# Designing a minibinder against DksA

How does a small protein hold a surface where long, charged arginines stand beside small alanines and exposed backbone? Any polar group it covers gives up water and needs something in return. This is the problem posed by a largely helical site on the RNA polymerase-binding transcription factor DksA from Microbacteriaceae.

Target sequence: MDDSRPADNRSRIESVLDAERADLEHSAERTRAERDDVRDGRADASADDEHDPEGSTLSSEWSRIEGIRRGLSARLKENMQAMARLTAGTYGLCTRCAGKIGAARLTARPSAGLCIDCARELEREKSGA

Starting minibinder, 89 residues: SLYTQRKYDEDIKAAFRKIGVEDEDKLDAVVETVREMLKEGLYAEDILDFVHRQFIRAGGGDPKNAKKLNALLKIVKNYYDAYQKELAQ

Structure prediction before any mutation:
Amino acid sequence: MDDSRPADNRSRIESVLDAERADLEHSAERTRAERDDVRDGRADASADDEHDPEGSTLSSEWSRIEGIRRGLSARLKENMQAMARLTAGTYGLCTRCAGKIGAARLTARPSAGLCIDCARELEREKSGA
Amino acid sequence: SLYTQRKYDEDIKAAFRKIGVEDEDKLDAVVETVREMLKEGLYAEDILDFVHRQFIRAGGGDPKNAKKLNALLKIVKNYYDAYQKELAQ
Repeated sequence: MDDSRPADNRSRIESVLDAERADLEHSAERTRAERDDVRDGRADASADDEHDPEGSTLSSEWSRIEGIRRGLSARLKENMQAMARLTAGTYGLCTRCAGKIGAARLTARPSAGLCIDCARELEREKSGA
Repeated sequence: SLYTQRKYDEDIKAAFRKIGVEDEDKLDAVVETVREMLKEGLYAEDILDFVHRQFIRAGGGDPKNAKKLNALLKIVKNYYDAYQKELAQ
């Protein structure tokens, strides 16, 4: 028996999307833990509220951490939508023009739902150009 | 240019070697993939995300490697900028 079954392309793509989700979930958990650490330090610092110039610095750290968390949430949503397209049999097709999404783009961004041309067009529309 | 590409390829590979990646086929695959992404005109953010993921998966995810990761991403950003500048000529 010398034939080997080719890897299921759907199974391969599912594994890539699962790995991406796992990485994003890991990053989200670390970001939440980092936020909790800042909160604990802020609680300790607030025991001397009258002389807390670090309070504004801690507020800046909170803003940075929240920006990262919001980006991770968006990436997780994009990943879920890509998995849904895989299930529906439309993975790799641009949701705007129905053309193929390039292989290099899917390697860089496995959850991409737009081809590079439609992504650029959407960005131009948002900038008012 | 070929000289510019070789320089960036070598710098990217060296960054991965600093965290213990010795498999030349893996190193070649990373730099060849980055080159293809540049040729396809992908956003810098997506190319940086790809390289970031490869570095983490190669064992660079420990916080002790944060400076090494930042240096690698700076190399890739500089490569992207140089590539875009050559396209504009």

All structures here are predictions, and effects on binding are computed from them rather than measured. Each trial makes one swap in the incumbent, the best binder so far.

## Binder helices 1 and 2

What does A15L do in binder helix 1, where the alanine has no lasting contact with the target? Computed binding goes down sharply, and the binder can no longer be placed reliably. Contacts do not explain this, though leucine may crowd the binder's own fold.

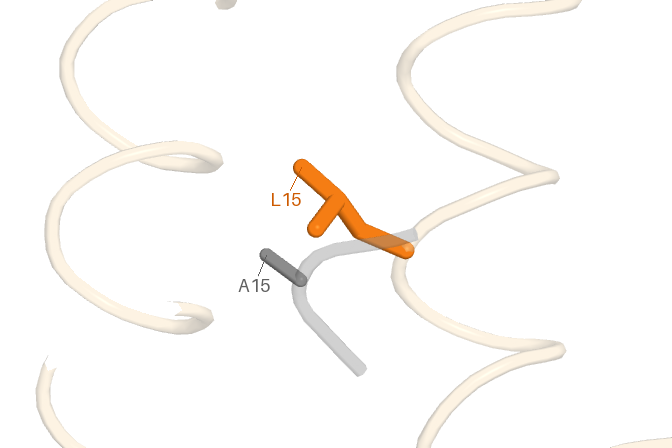
The A15L swap, old side chain gray and new orange, with no target residue (blue in other close-ups) near enough to draw. These views use one predicted model apiece and draw its polar contacts as dashes; the discussion ignores those that don't recur across predictions.

Binder E40 rests against target A104, so how does E40M fare? It brings a large predicted loss and leaves the complex uncertain. The glutamate's charge may suit this arginine-rich surface even without a salt bridge.

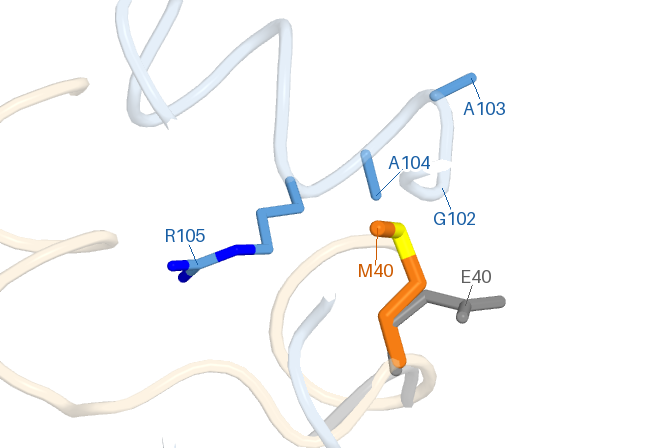
E40M, overlaid on the earlier pose, beside target G102, A103, A104 and R105.

## Binder helix 3 and the loops around it

What follows R53I, given that binder R53 hydrogen-bonds to the backbone of target T107 and A108? Predicted affinity decreases steeply. No dependable arrangement emerges, probably because isoleucine's side chain cannot donate those bonds.

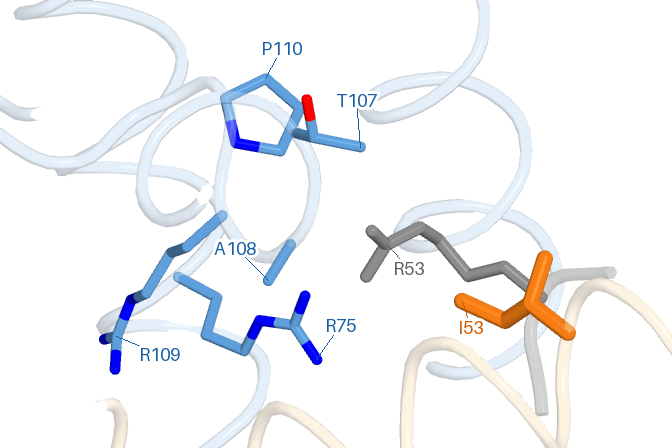
R53I near target R75, T107, A108, R109 and P110.

And R53E, which reverses the charge facing that same stretch of target backbone? This is predicted to weaken binding greatly, with the binder's placement unresolved. Glutamate is polar, but a carboxylate has no hydrogen to offer backbone carbonyls.

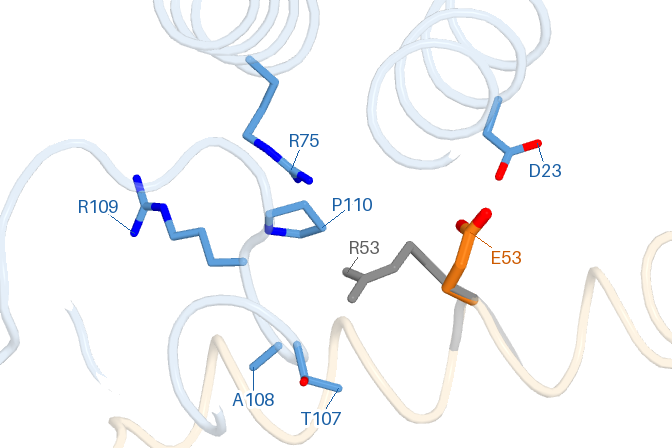
R53E, overlaid on the earlier pose, with target D23, R75, T107 and A108.

Does P63E matter, in a binder loop where the proline makes no regular target contact? Computed binding stays about level, and the swap is not kept. The glutamate also stays clear of the target.

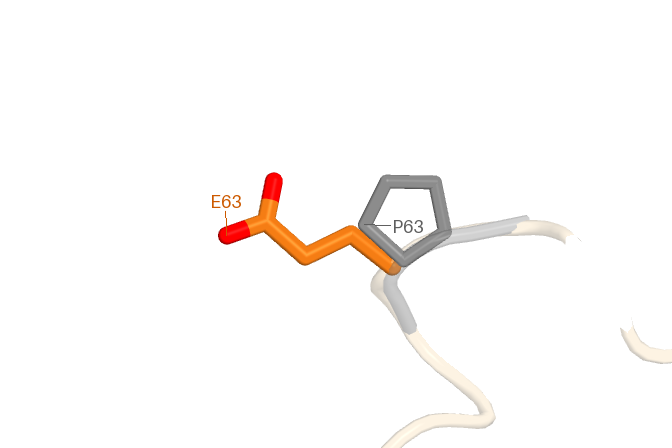
P63E, with the old binder overlaid on the new pose and no target residue in range.

Binder D49 forms a salt bridge with target R75; what comes of lengthening it with D49E? The variant underperforms in silico. The bridge survives but the binder shifts, suggesting that the extra methylene pairs the charges at some cost to the overall fit.

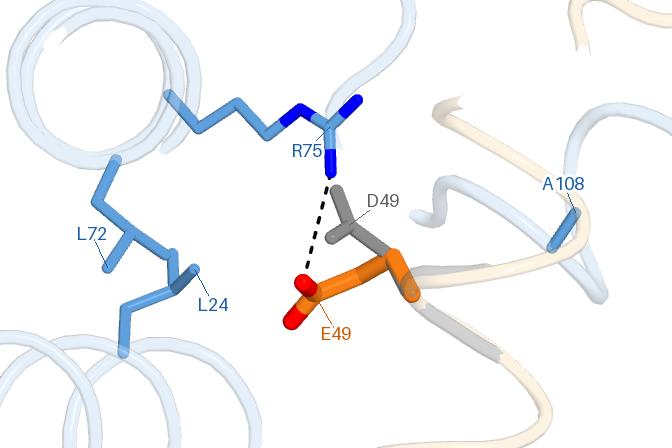
D49E, with the old binder overlaid on the new pose, near target L24, L72, R75 and A108.

What about R53M, a long, flexible replacement for the arginine bonded to target T107 and A108? The predicted loss is large, and no trustworthy complex results. Reach without hydrogen-bond donors appears insufficient.

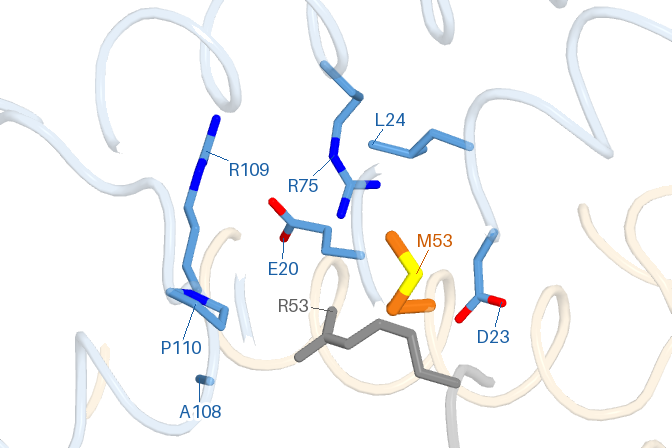
R53M among target residues including D23, R75, A108 and P110.

Binder Y43, in the loop before helix 3, lies against target I116 and R120. What does Y43R change? Computed binding drops far below the incumbent's, and the docking becomes uncertain. Arginine removes the ring and probably brings an unwelcome positive charge toward target R120.

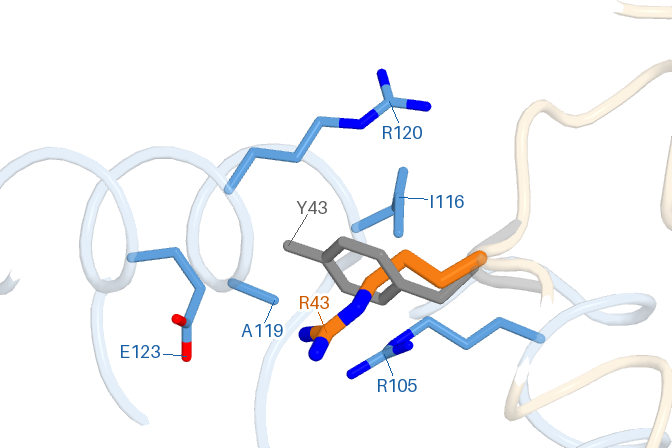
Y43R, overlaid on the earlier pose, with target R105, I116, R120 and E123.

How does Y43S compare, trading the tyrosine beside target I116 and R120 for a small side chain with a hydroxyl? It underperforms badly in silico. With no settled complex to inspect, the likely reading is that a hydroxyl cannot replace the ring's broad surface.

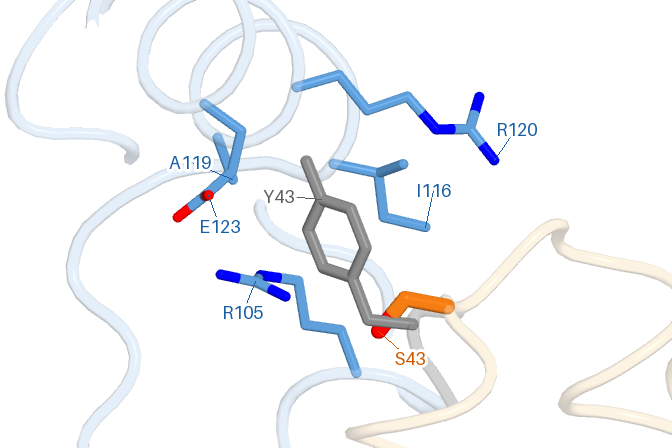
Y43S facing target R105, I116, A119, R120 and E123.

What if R53Y puts a ring where arginine bonds to the backbone of target T107 and A108? Predicted affinity decreases markedly, and the binder finds no clear seat. Tyrosine can donate a hydrogen bond, but presumably lacks the geometry or charge that suits this spot. The starting design remains the incumbent.

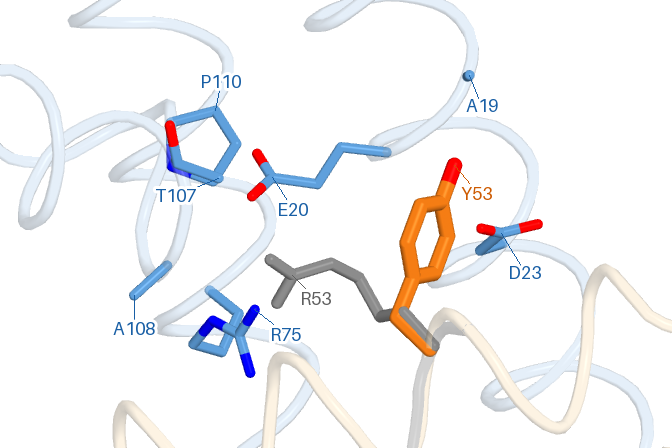
R53Y, overlaid on the earlier pose, near target D23, R75, T107 and A108.

## The edge of binder helix 2 and the adjoining loop

Binder T33 only grazes target T107, so what is the effect of T33S? The swap is predicted to strengthen binding, and this variant becomes the incumbent. Serine makes no persistent target contact, so its own contacts do not explain the gain. Losing a methyl group may let nearby residues settle differently.

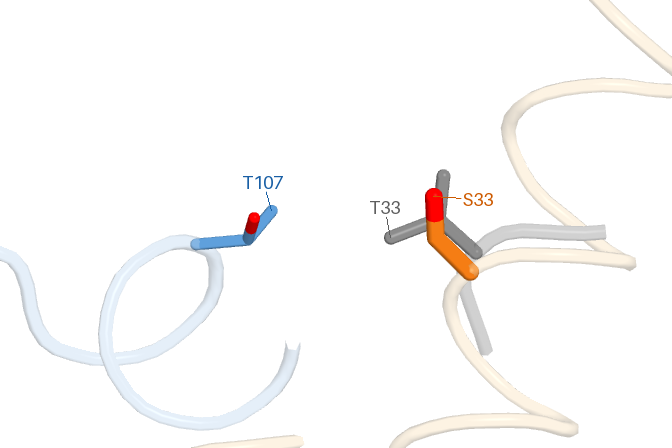
T33S beside target T107.

In this incumbent, binder Y43 lies against target I116, R120 and E123, and hydrogen-bonds to E123 and the backbone of A119. What happens when Y43F removes its hydroxyl? Computed binding goes up, and the swap joins T33S in the incumbent. Phenylalanine nestles against target I116, A119, R120 and E123 without those bonds. The ring seems to be what counts, and the hydroxyl's bonds may not have repaid the cost of taking it out of water.

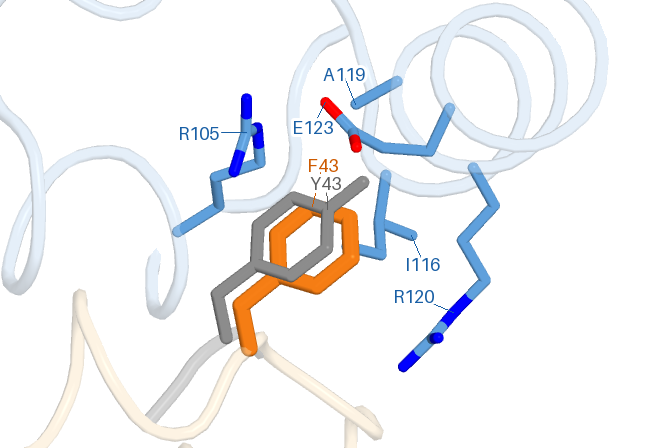
Y43F with target R105, I116, A119, R120 and E123.

What does F43I do, exchanging the ring against target I116, A119, R120 and E123 for a branched hydrocarbon? It causes a large predicted loss. Isoleucine merely brushes target R105, R109, I116 and R120. The binder moves, so its L42 leaves target I116, while its E45 meets target R69 and R70 and hydrogen-bonds to the latter's backbone. A flat aromatic shape, beyond hydrophobicity alone, would account for every result at this position.

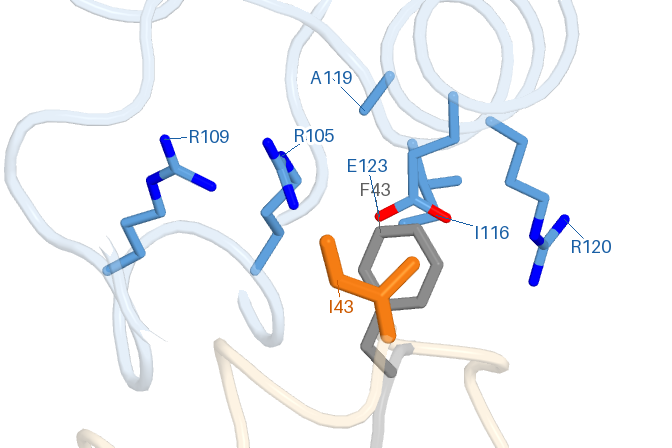
F43I amid target R105, R109, I116, A119, R120 and E123.

## Acidic positions on binder helices 2 and 3

Binder D46 forms salt bridges with target R105 and R109 and leans on the latter. How does D46P turn out? Predicted affinity falls steeply, leaving no well-defined complex. Proline removes the charge and may also alter the backbone near the start of helix 3.

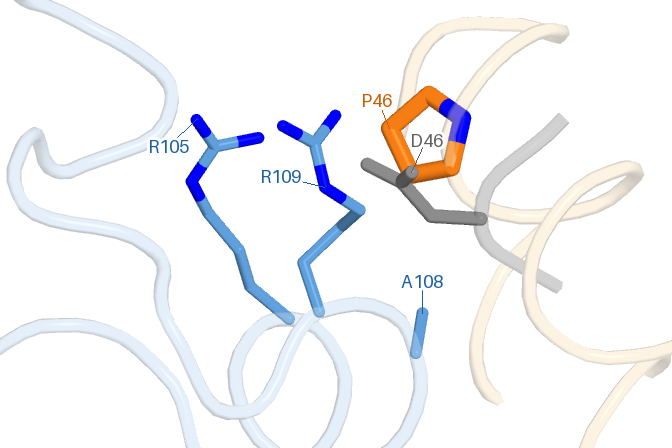
D46P near target R105, A108 and R109.

Binder E36 just skims target A104; does trimming it with E36A make a difference? The variant roughly matches the incumbent in silico and is not adopted. Alanine keeps the faint contact, and binder M37 now also meets target A104, to no evident benefit.

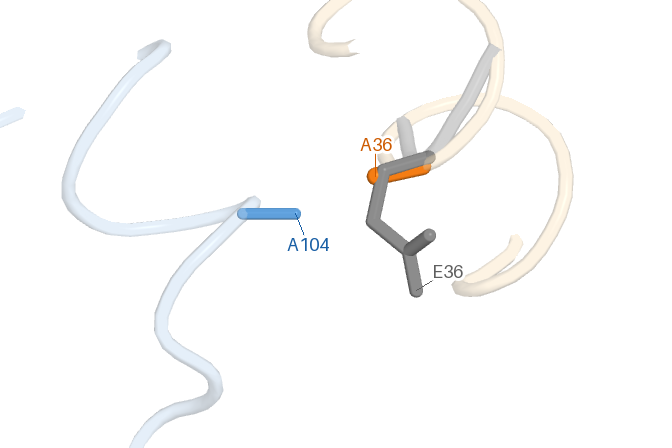
E36A beside target A104.

What of D46V, a similarly sized, nonpolar replacement for the aspartate paired with target R105 and R109? It is predicted to weaken binding severely, and the binder's position becomes unclear. Since valine and proline both lose, the missing carboxylate is the simplest shared explanation.

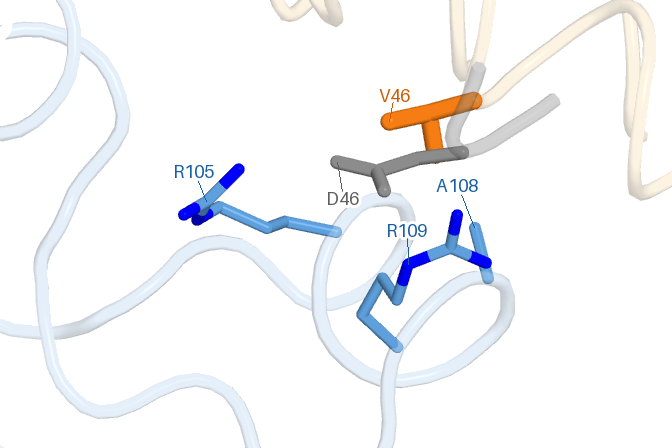
D46V facing target R105, A108 and R109.

How does the interface respond to E36D, which shortens the acid lightly touching target A104? Computed binding is essentially unchanged, and the incumbent stands. Aspartate makes the same marginal contact, so length seems unimportant here.

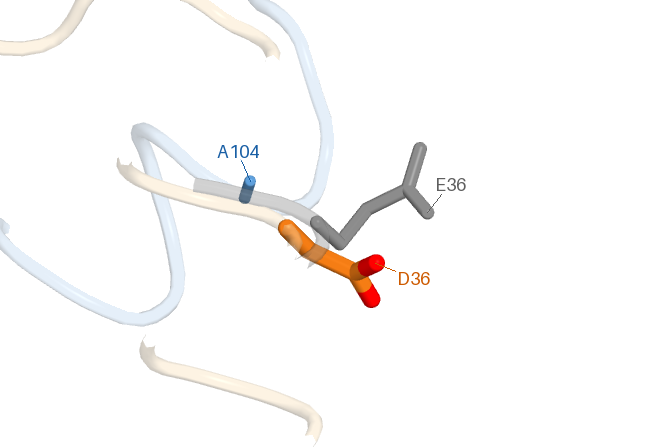
E36D next to target A104.

And E36M, which makes that glutamate at the fringe of target A104 nonpolar? Predicted affinity holds about steady, and the swap is left out. Methionine also scarcely reaches target A104, consistent with a rim position indifferent to these changes in size and charge.

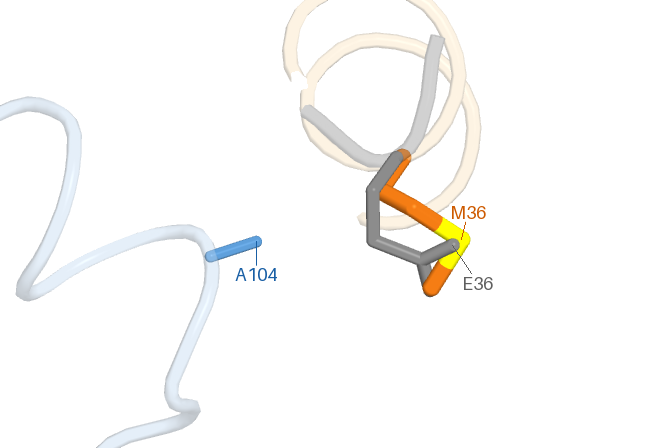
E36M alongside target A104.

## The whole interface

The best design overall carries T33S/Y43F and far outperforms the start in silico, with a confidently predicted interface.

Final sequence: SLYTQRKYDEDIKAAFRKIGVEDEDKLDAVVESVREMLKEGLFAEDILDFVHRQFIRAGGGDPKNAKKLNALLKIVKNYYDAYQKELAQ

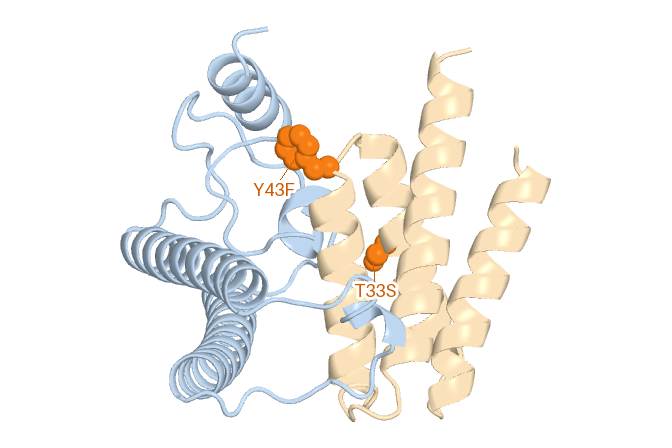
The final complex, target pale blue and binder pale orange, with the T33S/Y43F side chains as orange spheres.

What does this target want from a binder? The predictions favor an aromatic ring at binder position 43, preferably phenylalanine, against target I116, A119, R120 and E123. They favor short acids opposite the target's arginines, with binder D46 meeting R105 and R109, and binder D49 meeting R75. Binder position 53 does best as arginine, bonding to the backbone of target T107 and A108 despite the like charge of target R75 nearby. Glutamate is preferred over methionine at binder position 40, and serine over threonine at 33.

Other modelled contacts go untested. Binder M37 and F50 cover target T107 and A108, and binder L42 sits against target A104, R105 and I116. The backbone of binder G41 hydrogen-bonds to target R120, and binder R57 pairs with target D23.

Binder positions 36 and 63 tolerate the swaps tried. Elsewhere in the binder, the predictions argue against losing the ring at 43, removing the charge at 46, lengthening the acid at 49, replacing the arginine at 53, or putting leucine at 15, even though that position lies away from the target.